Client: The target is an acyl carrier protein from the Terrabacteria group: MIFEKVSQMIASKFNVAADTLTPETLLKEDLNIDSLESVELIMELEETFSLSVKDQDMATLKTVGDIVNYITSHANKRA

The starting antibody Fv, numbered sequentially along each chain, is: VH: EVQLQQSGAELVKPGASVKLSCTASGFTFKDYLIHWVKQRPEKGLEWIGRIFPKVGTTKYDPKFQDKATITADTSSNTAYLQLSSLTSEDTAVYYCAGSETFFLLYWGQGTTLTVSS VL: DIQMTQSPASLSASVGETVTITCRASGNIYGGLAWYQQKQGKSPQLLVYNADVLGDGVPSRFSGSGSGTQYSLKINSLQPEDFGSYYCQHFSAYGTTFGGGTKLEIK

A model of the two together, with the target as the first chain:
Amino acid sequence: MIFEKVSQMIASKFNVAADTLTPETLLKEDLNIDSLESVELIMELEETFSLSVKDQDMATLKTVGDIVNYITSHANKRA
Amino acid sequence: EVQLQQSGAELVKPGASVKLSCTASGFTFKDYLIHWVKQRPEKGLEWIGRIFPKVGTTKYDPKFQDKATITADTSSNTAYLQLSSLTSEDTAVYYCAGSETFFLLYWGQGTTLTVSS
Amino acid sequence: DIQMTQSPASLSASVGETVTITCRASGNIYGGLAWYQQKQGKSPQLLVYNADVLGDGVPSRFSGSGSGTQYSLKINSLQPEDFGSYYCQHFSAYGTTFGGGTKLEIK
Repeated sequence: MIFEKVSQMIASKFNVAADTLTPETLLKEDLNIDSLESVELIMELEETFSLSVKDQDMATLKTVGDIVNYITSHANKRA
Repeated sequence: EVQLQQSGAELVKPGASVKLSCTASGFTFKDYLIHWVKQRPEKGLEWIGRIFPKVGTTKYDPKFQDKATITADTSSNTAYLQLSSLTSEDTAVYYCAGSETFFLLYWGQGTTLTVSS
Repeated sequence: DIQMTQSPASLSASVGETVTITCRASGNIYGGLAWYQQKQGKSPQLLVYNADVLGDGVPSRFSGSGSGTQYSLKINSLQPEDFGSYYCQHFSAYGTTFGGGTKLEIK
């Protein structure tokens, strides 16, 4: 499941409990992930899911659910 | 196979309450947002709210904040919609729907609620 | 709060025609939009999500497009099974809103 994989990645990278994450969890406001950390997370997502996040789309990825939504539309459609 | 199976039609009197159910199979229920959608005759779709069962957090459209209560039981893979203080305006088909994110991928078959004296 | 204005409310067309249904958002929704088809007596079904991504098993004659506040669903070469109602949905972490719907009828 994409949500579970994304949640585990965030939990591991930022030392938060994975079982507290929801699709509505805000990366910045709830998890205190700053701009540099966001770029680092995006790069890890790109590698893990073999996708490329467009610069114009980066600002739309505010919650865990936004990340899952982006991966759902981009990772599987390349196969 | 992913399925959302909804409870049967209800005929209730004004002023009563009703609790509708939506049982999931074929996916990890607790990791999905479960939404409830209202459709009155000759009307479009209205979003009532959603729940994330793993944590129990909910979100409602303001129109339904005082009408609807959404709950879930992860042990039975079932989400519930409770509607209170029923009036004729609550007569509608109610759908549950779900996905891992905010759009509505899987839909239940709908439950018809009729509020009549 | 984002409001969705869907147009037209109804549309008559013949088999083989191409039709376009539009949704306009009251503010930028950044592609957070889905399209659903509902045949009479049935549950809605996902057609398009993220503005332009077809759902699994959806025929390629359906396509979504748009950005910002203006979004469209295009149906090329209408088939008899395409008649029914269509709804757009703005979706986000903060809530969701459906458009008013478009009834597509056979001419």

Where do they meet?

Consultant: The site spans the target's N-terminus, the stretch from Asp19 to Leu26, and the region around its Gly65 to His74 helix. All structures and binding effects here come from prediction, not laboratory testing. Each step is compared with the reference, the best design so far.

Client: What about phenylalanine in place of heavy Asp31 and serine in place of light Gly32?

Consultant: This is expected to enhance affinity, and becomes the reference. In CDR-H1, Asp31 lies against target Phe3 but near the similarly charged Glu4. Phenylalanine packs against both, plausibly relieving repulsion. Light Ser32 makes no lasting contact, though its contribution cannot be separated.

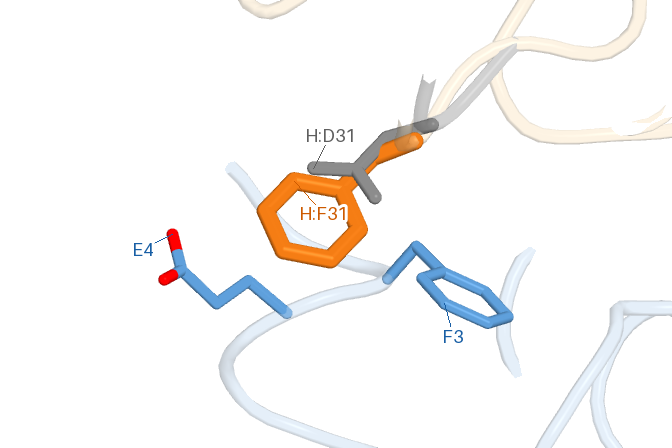
Phenylalanine (orange) in place of heavy Asp31 (gray), with target Phe3 and Glu4 (blue). Only one of the repeated predictions is pictured each time, with dashes for its possible hydrogen bonds; the discussion ignores those that don't recur across predictions.

Client: Threonine in place of light Tyr49 and tyrosine in place of light Asn50?

Consultant: The pair is expected to enhance affinity greatly, and is carried forward. Framework Thr49 trades tyrosine's contacts with target Thr72 and Ser73 for a hydrogen bond to Ser73. In CDR-L2, Tyr50 gives up asparagine's hydrogen bonds but covers target Asn69, Tyr70, Ser73 and His74. Heavy Phe102 also gains a backbone hydrogen bond to Asn69. Broader coverage of the helix may explain the gain.

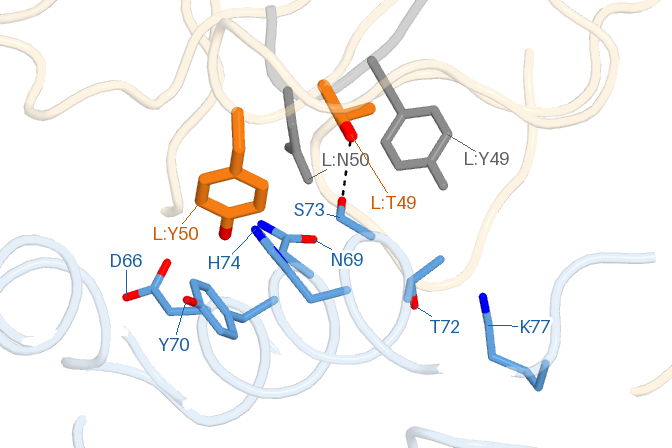
Threonine and tyrosine in place of light Tyr49 and Asn50, with target Asn69, Tyr70, Ser73 and His74.

Client: Proline in place of heavy Leu33 and glutamine in place of light Tyr50?

Consultant: They are expected to reduce affinity sharply, and no reliable binding arrangement emerges. Removing leucine from target Pro23, or the ring from the helix, could be responsible.

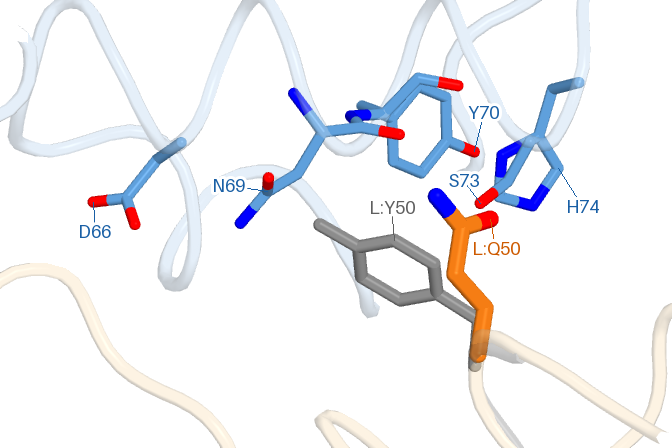
Glutamine in place of light Tyr50, overlaid on the earlier pose, with target Asn69, Tyr70, Ser73 and His74.

Client: Serine in place of heavy Thr28 and valine in place of light Asp56?

Consultant: Affinity is expected to stay about the same, so the reference stands. In CDR-H1, serine touches target Met1 as threonine does. In CDR-L2, valine reaches target Lys77 where aspartate has no stable partner, without evident benefit.

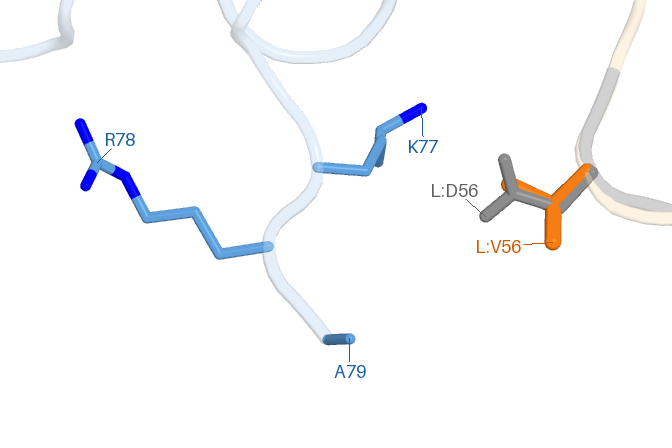
Valine in place of light Asp56, with target Lys77, Arg78 and Ala79.

Client: In CDR-H3, valine in place of heavy Glu100 and tryptophan in place of heavy Phe102?

Consultant: These mutations are expected to reduce affinity substantially. Glutamate hydrogen-bonds to the backbone of target Ile2 and Phe3, whereas valine cannot and rests against target Val68. Tryptophan keeps phenylalanine's contacts and adds a hydrogen bond to target Asp66. Losing the N-terminal anchor is a plausible cause, but tryptophan may contribute.

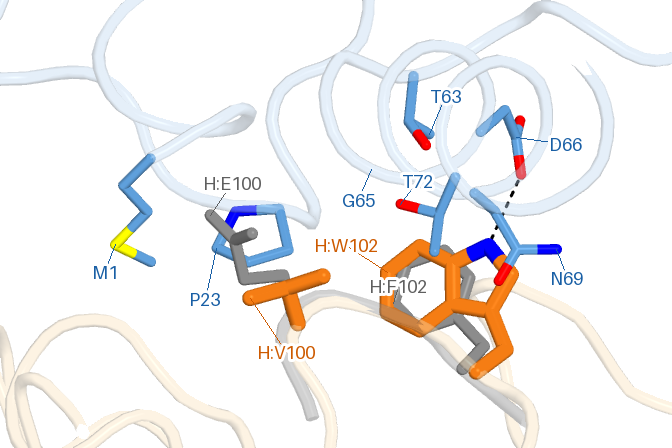
Valine and tryptophan in place of heavy Glu100 and Phe102, with target Met1, Pro23, Asp66 and Asn69.

Client: Tryptophan in place of heavy Phe31, isoleucine in place of light Ser32, and leucine in place of light Tyr50?

Consultant: Together they are expected to reduce affinity greatly, leaving the complex uncertain. Tryptophan may crowd target Phe3, and leucine lacks tyrosine's flat face, but the mutations cannot be judged separately.

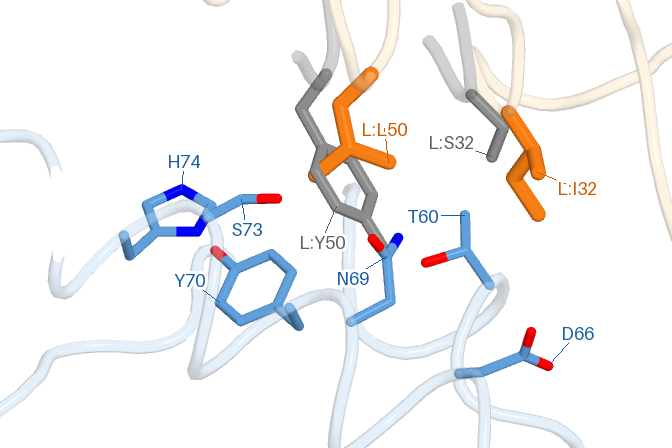
Isoleucine and leucine in place of light Ser32 and Tyr50, with target Thr60, Asp66, Asn69 and Tyr70.

Client: Tyrosine in place of heavy Phe52 and lysine in place of light Ala93?

Consultant: Expect this to reduce affinity steeply, with no dependable placement. In CDR-H2, Phe52 sits against target Phe3, Thr22 and Pro23, where a hydroxyl might fit poorly. In CDR-L3, a long, charged lysine could be awkward where alanine touches target Thr63.

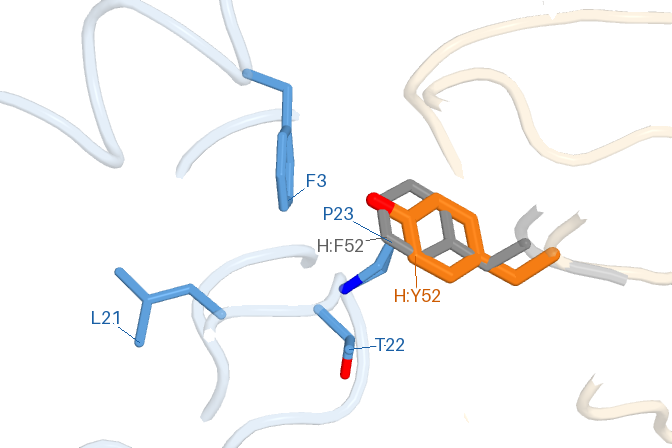
Tyrosine in place of heavy Phe52, with target Phe3, Leu21, Thr22 and Pro23.

Client: Isoleucine in place of heavy Arg50, and phenylalanine in place of both light Leu54 and light Tyr94?

Consultant: The combination is expected to reduce affinity markedly, and its position on the target is unresolved. Isoleucine cannot form Arg50's salt bridge to target Glu24, the likeliest explanation. In the reference, Leu54 has no consistent contact and Tyr94 only grazes target Leu26.

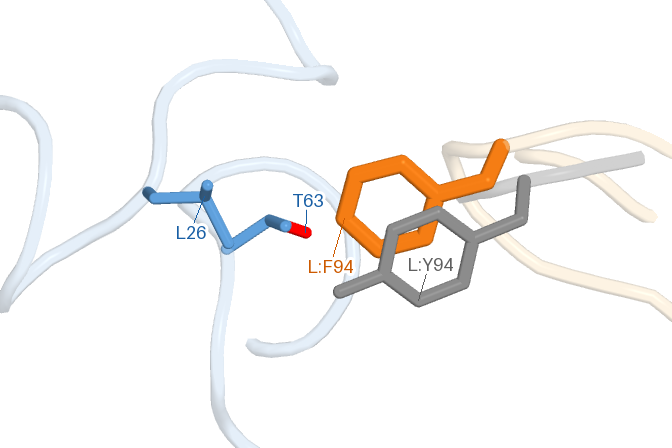
Phenylalanine in place of light Tyr94, with target Leu26 and Thr63.

Client: Valine in place of heavy Thr101, tryptophan in place of heavy Phe102, and serine in place of light Ala93?

Consultant: This step is expected to reduce affinity considerably. Valine keeps threonine's contacts with target Asn69 and Thr72 and adds Val68, tryptophan bonds to target Asp66, and serine only brushes target Thr63 and Asp66. These contacts hardly explain the loss. Both tryptophan variants fare poorly, which casts suspicion on that larger ring.

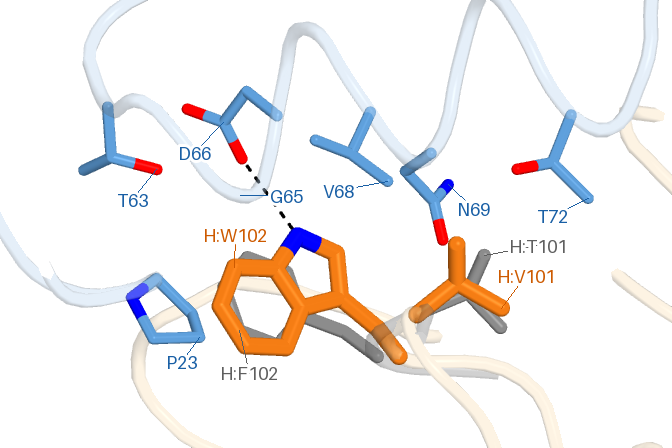
Valine and tryptophan in place of heavy Thr101 and Phe102, with target Asp66, Val68, Asn69 and Thr72.

Client: Valine in place of heavy Tyr32, asparagine in place of heavy Val55, and histidine in place of light Gly55?

Consultant: The trio is expected to enhance affinity, and becomes the reference. Val32 and Asn55 loosen the contacts with target Met1 and Thr22, respectively, and His55 has no regular partner. Elsewhere, heavy Lys54 gains a hydrogen bond to target Asp19's backbone, while light Val53 and the light Leu54 backbone engage target Lys77. The benefit may therefore be indirect.

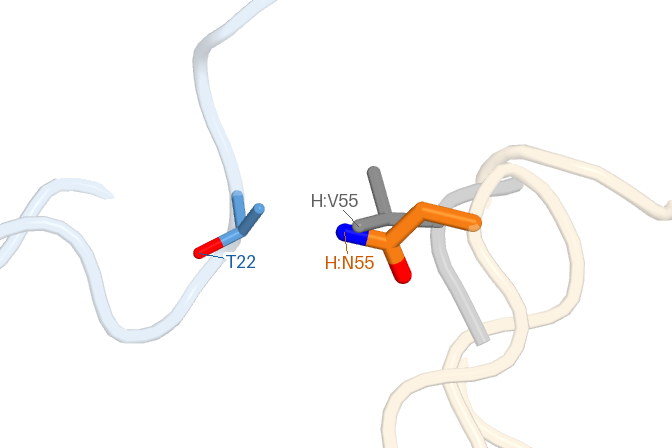
Asparagine in place of heavy Val55, with target Thr22.

Client: In CDR-L3, threonine in place of light Phe91 and valine in place of light Tyr94?

Consultant: They are expected to reduce affinity severely, with no trustworthy complex. The original rings only skim target Asn69 and Leu26, so direct contacts explain little. They may support the loop or the pairing of the chains.

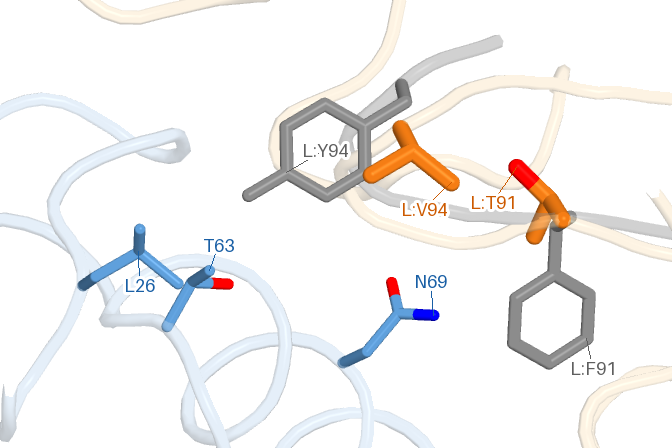
Threonine and valine in place of light Phe91 and Tyr94, with target Leu26, Thr63 and Asn69.

Client: Histidine in place of heavy Lys54, leucine in place of heavy Phe103, and phenylalanine in place of light Tyr30?

Consultant: The result is expected to reduce affinity greatly. Histidine keeps the hydrogen bond to target Asp19 but loses the packing there. Leucine retains target Asn69 but loses Thr72, and heavy Glu100 stops packing against target Ile2. These losses may outweigh the gains, including Phe30's closer contact with target Thr60.

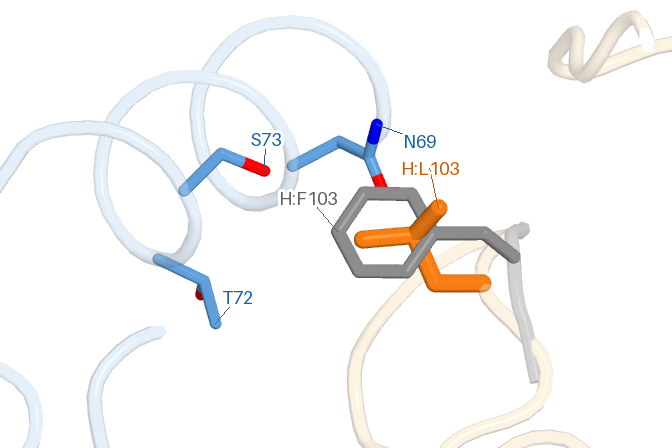
Leucine in place of heavy Phe103, with target Asn69, Thr72 and Ser73.

Client: Asparagine in place of heavy Phe31 and glycine in place of light Tyr50?

Consultant: This pair is expected to reduce affinity heavily, and no credible arrangement appears. It removes the rings covering target Phe3 and the helix, probably costing too much buried surface.

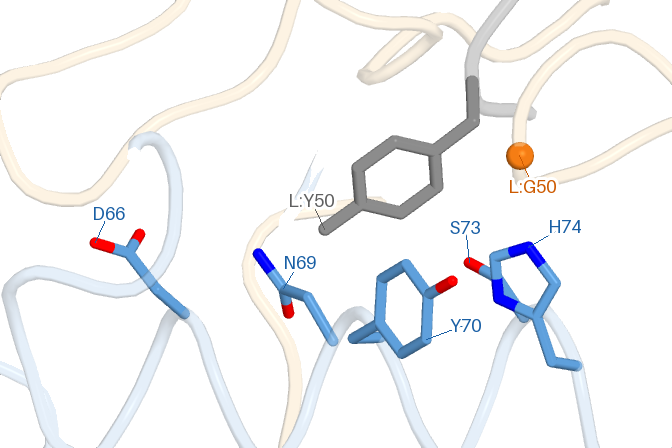
Glycine in place of light Tyr50, with target Asn69, Tyr70, Ser73 and His74.

Client: Glutamine in place of heavy Phe52 and asparagine in place of light Tyr50?

Consultant: Expect these to reduce affinity sharply, leaving the binding mode unclear. Asn50 does bond to the helix in the starting design, so the problem may be losing Phe52's nonpolar packing near target Pro23 along with tyrosine's coverage.

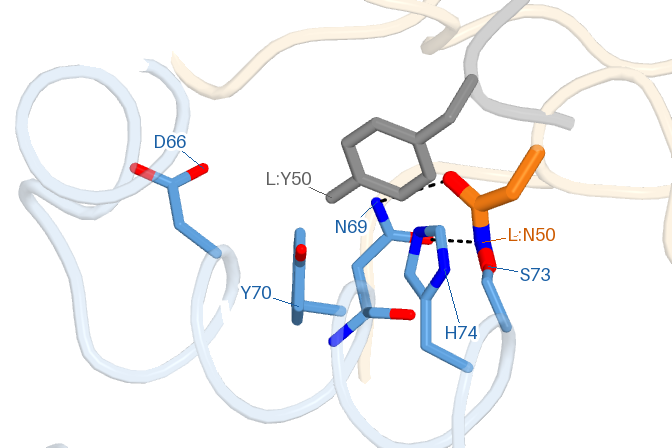
Asparagine in place of light Tyr50, with target Asn69, Tyr70, Ser73 and His74.

Client: Tryptophan in place of heavy Leu33 and tyrosine in place of light Ala93?

Consultant: The mutations are expected to reduce affinity substantially. Tryptophan adds target Glu24 to leucine's Pro23 contact, and tyrosine presses on target Glu24 and Thr63, which alanine scarcely reaches. However, heavy Phe102 loses Pro23, suggesting that the extra bulk displaces useful packing.

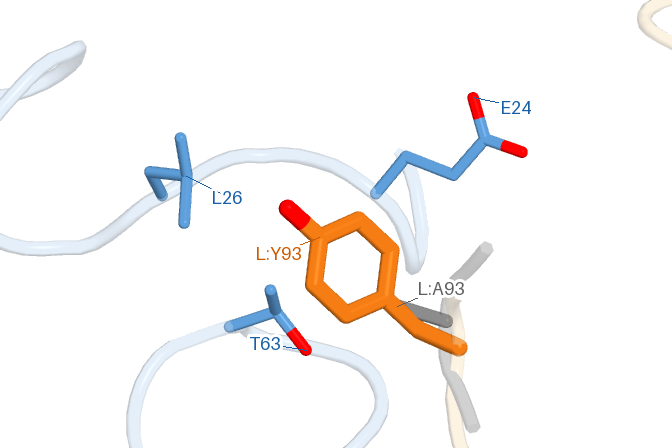
Tyrosine in place of light Ala93, with target Glu24, Leu26 and Thr63.

Client: Which design is best overall?

Consultant: The one carrying heavy Phe31, Val32 and Asn55 with light Ser32, Thr49, Tyr50 and His55. It has a confidently modelled interface and is expected to enhance affinity greatly over the start: VH: EVQLQQSGAELVKPGASVKLSCTASGFTFKFVLIHWVKQRPEKGLEWIGRIFPKNGTTKYDPKFQDKATITADTSSNTAYLQLSSLTSEDTAVYYCAGSETFFLLYWGQGTTLTVSS VL: DIQMTQSPASLSASVGETVTITCRASGNIYGSLAWYQQKQGKSPQLLVTYADVLHDGVPSRFSGSGSGTQYSLKINSLQPEDFGSYYCQHFSAYGTTFGGGTKLEIK

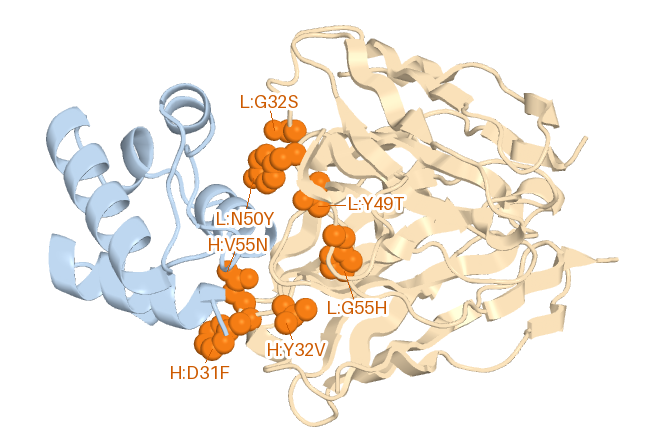
The final complex, with the target pale blue, the binder pale orange and changed side chains as orange spheres.

Client: What does this target want from a binder?

Consultant: The predictions favor aromatic coverage: heavy Phe31 and Phe52 around target Phe3, heavy Phe102 between target Pro23 and Asn69, and heavy Phe103 and light Tyr50 along the helix. They also favor a moderate nonpolar side chain at heavy 33 and a small hydrogen-bonding one at light 49.

Polar anchors complete the interface: heavy Glu100 at the target's N-terminal backbone, heavy Arg50 at target Glu24, heavy Lys54 at target Asp19, and light Leu54's backbone and Asp56 at target Lys77.

The predictions argue against negative charge beside target Glu4, extra bulk around target Pro23, and removing rings, including light Phe91 and Tyr94. Because every step combines mutations, these individual preferences remain inferences.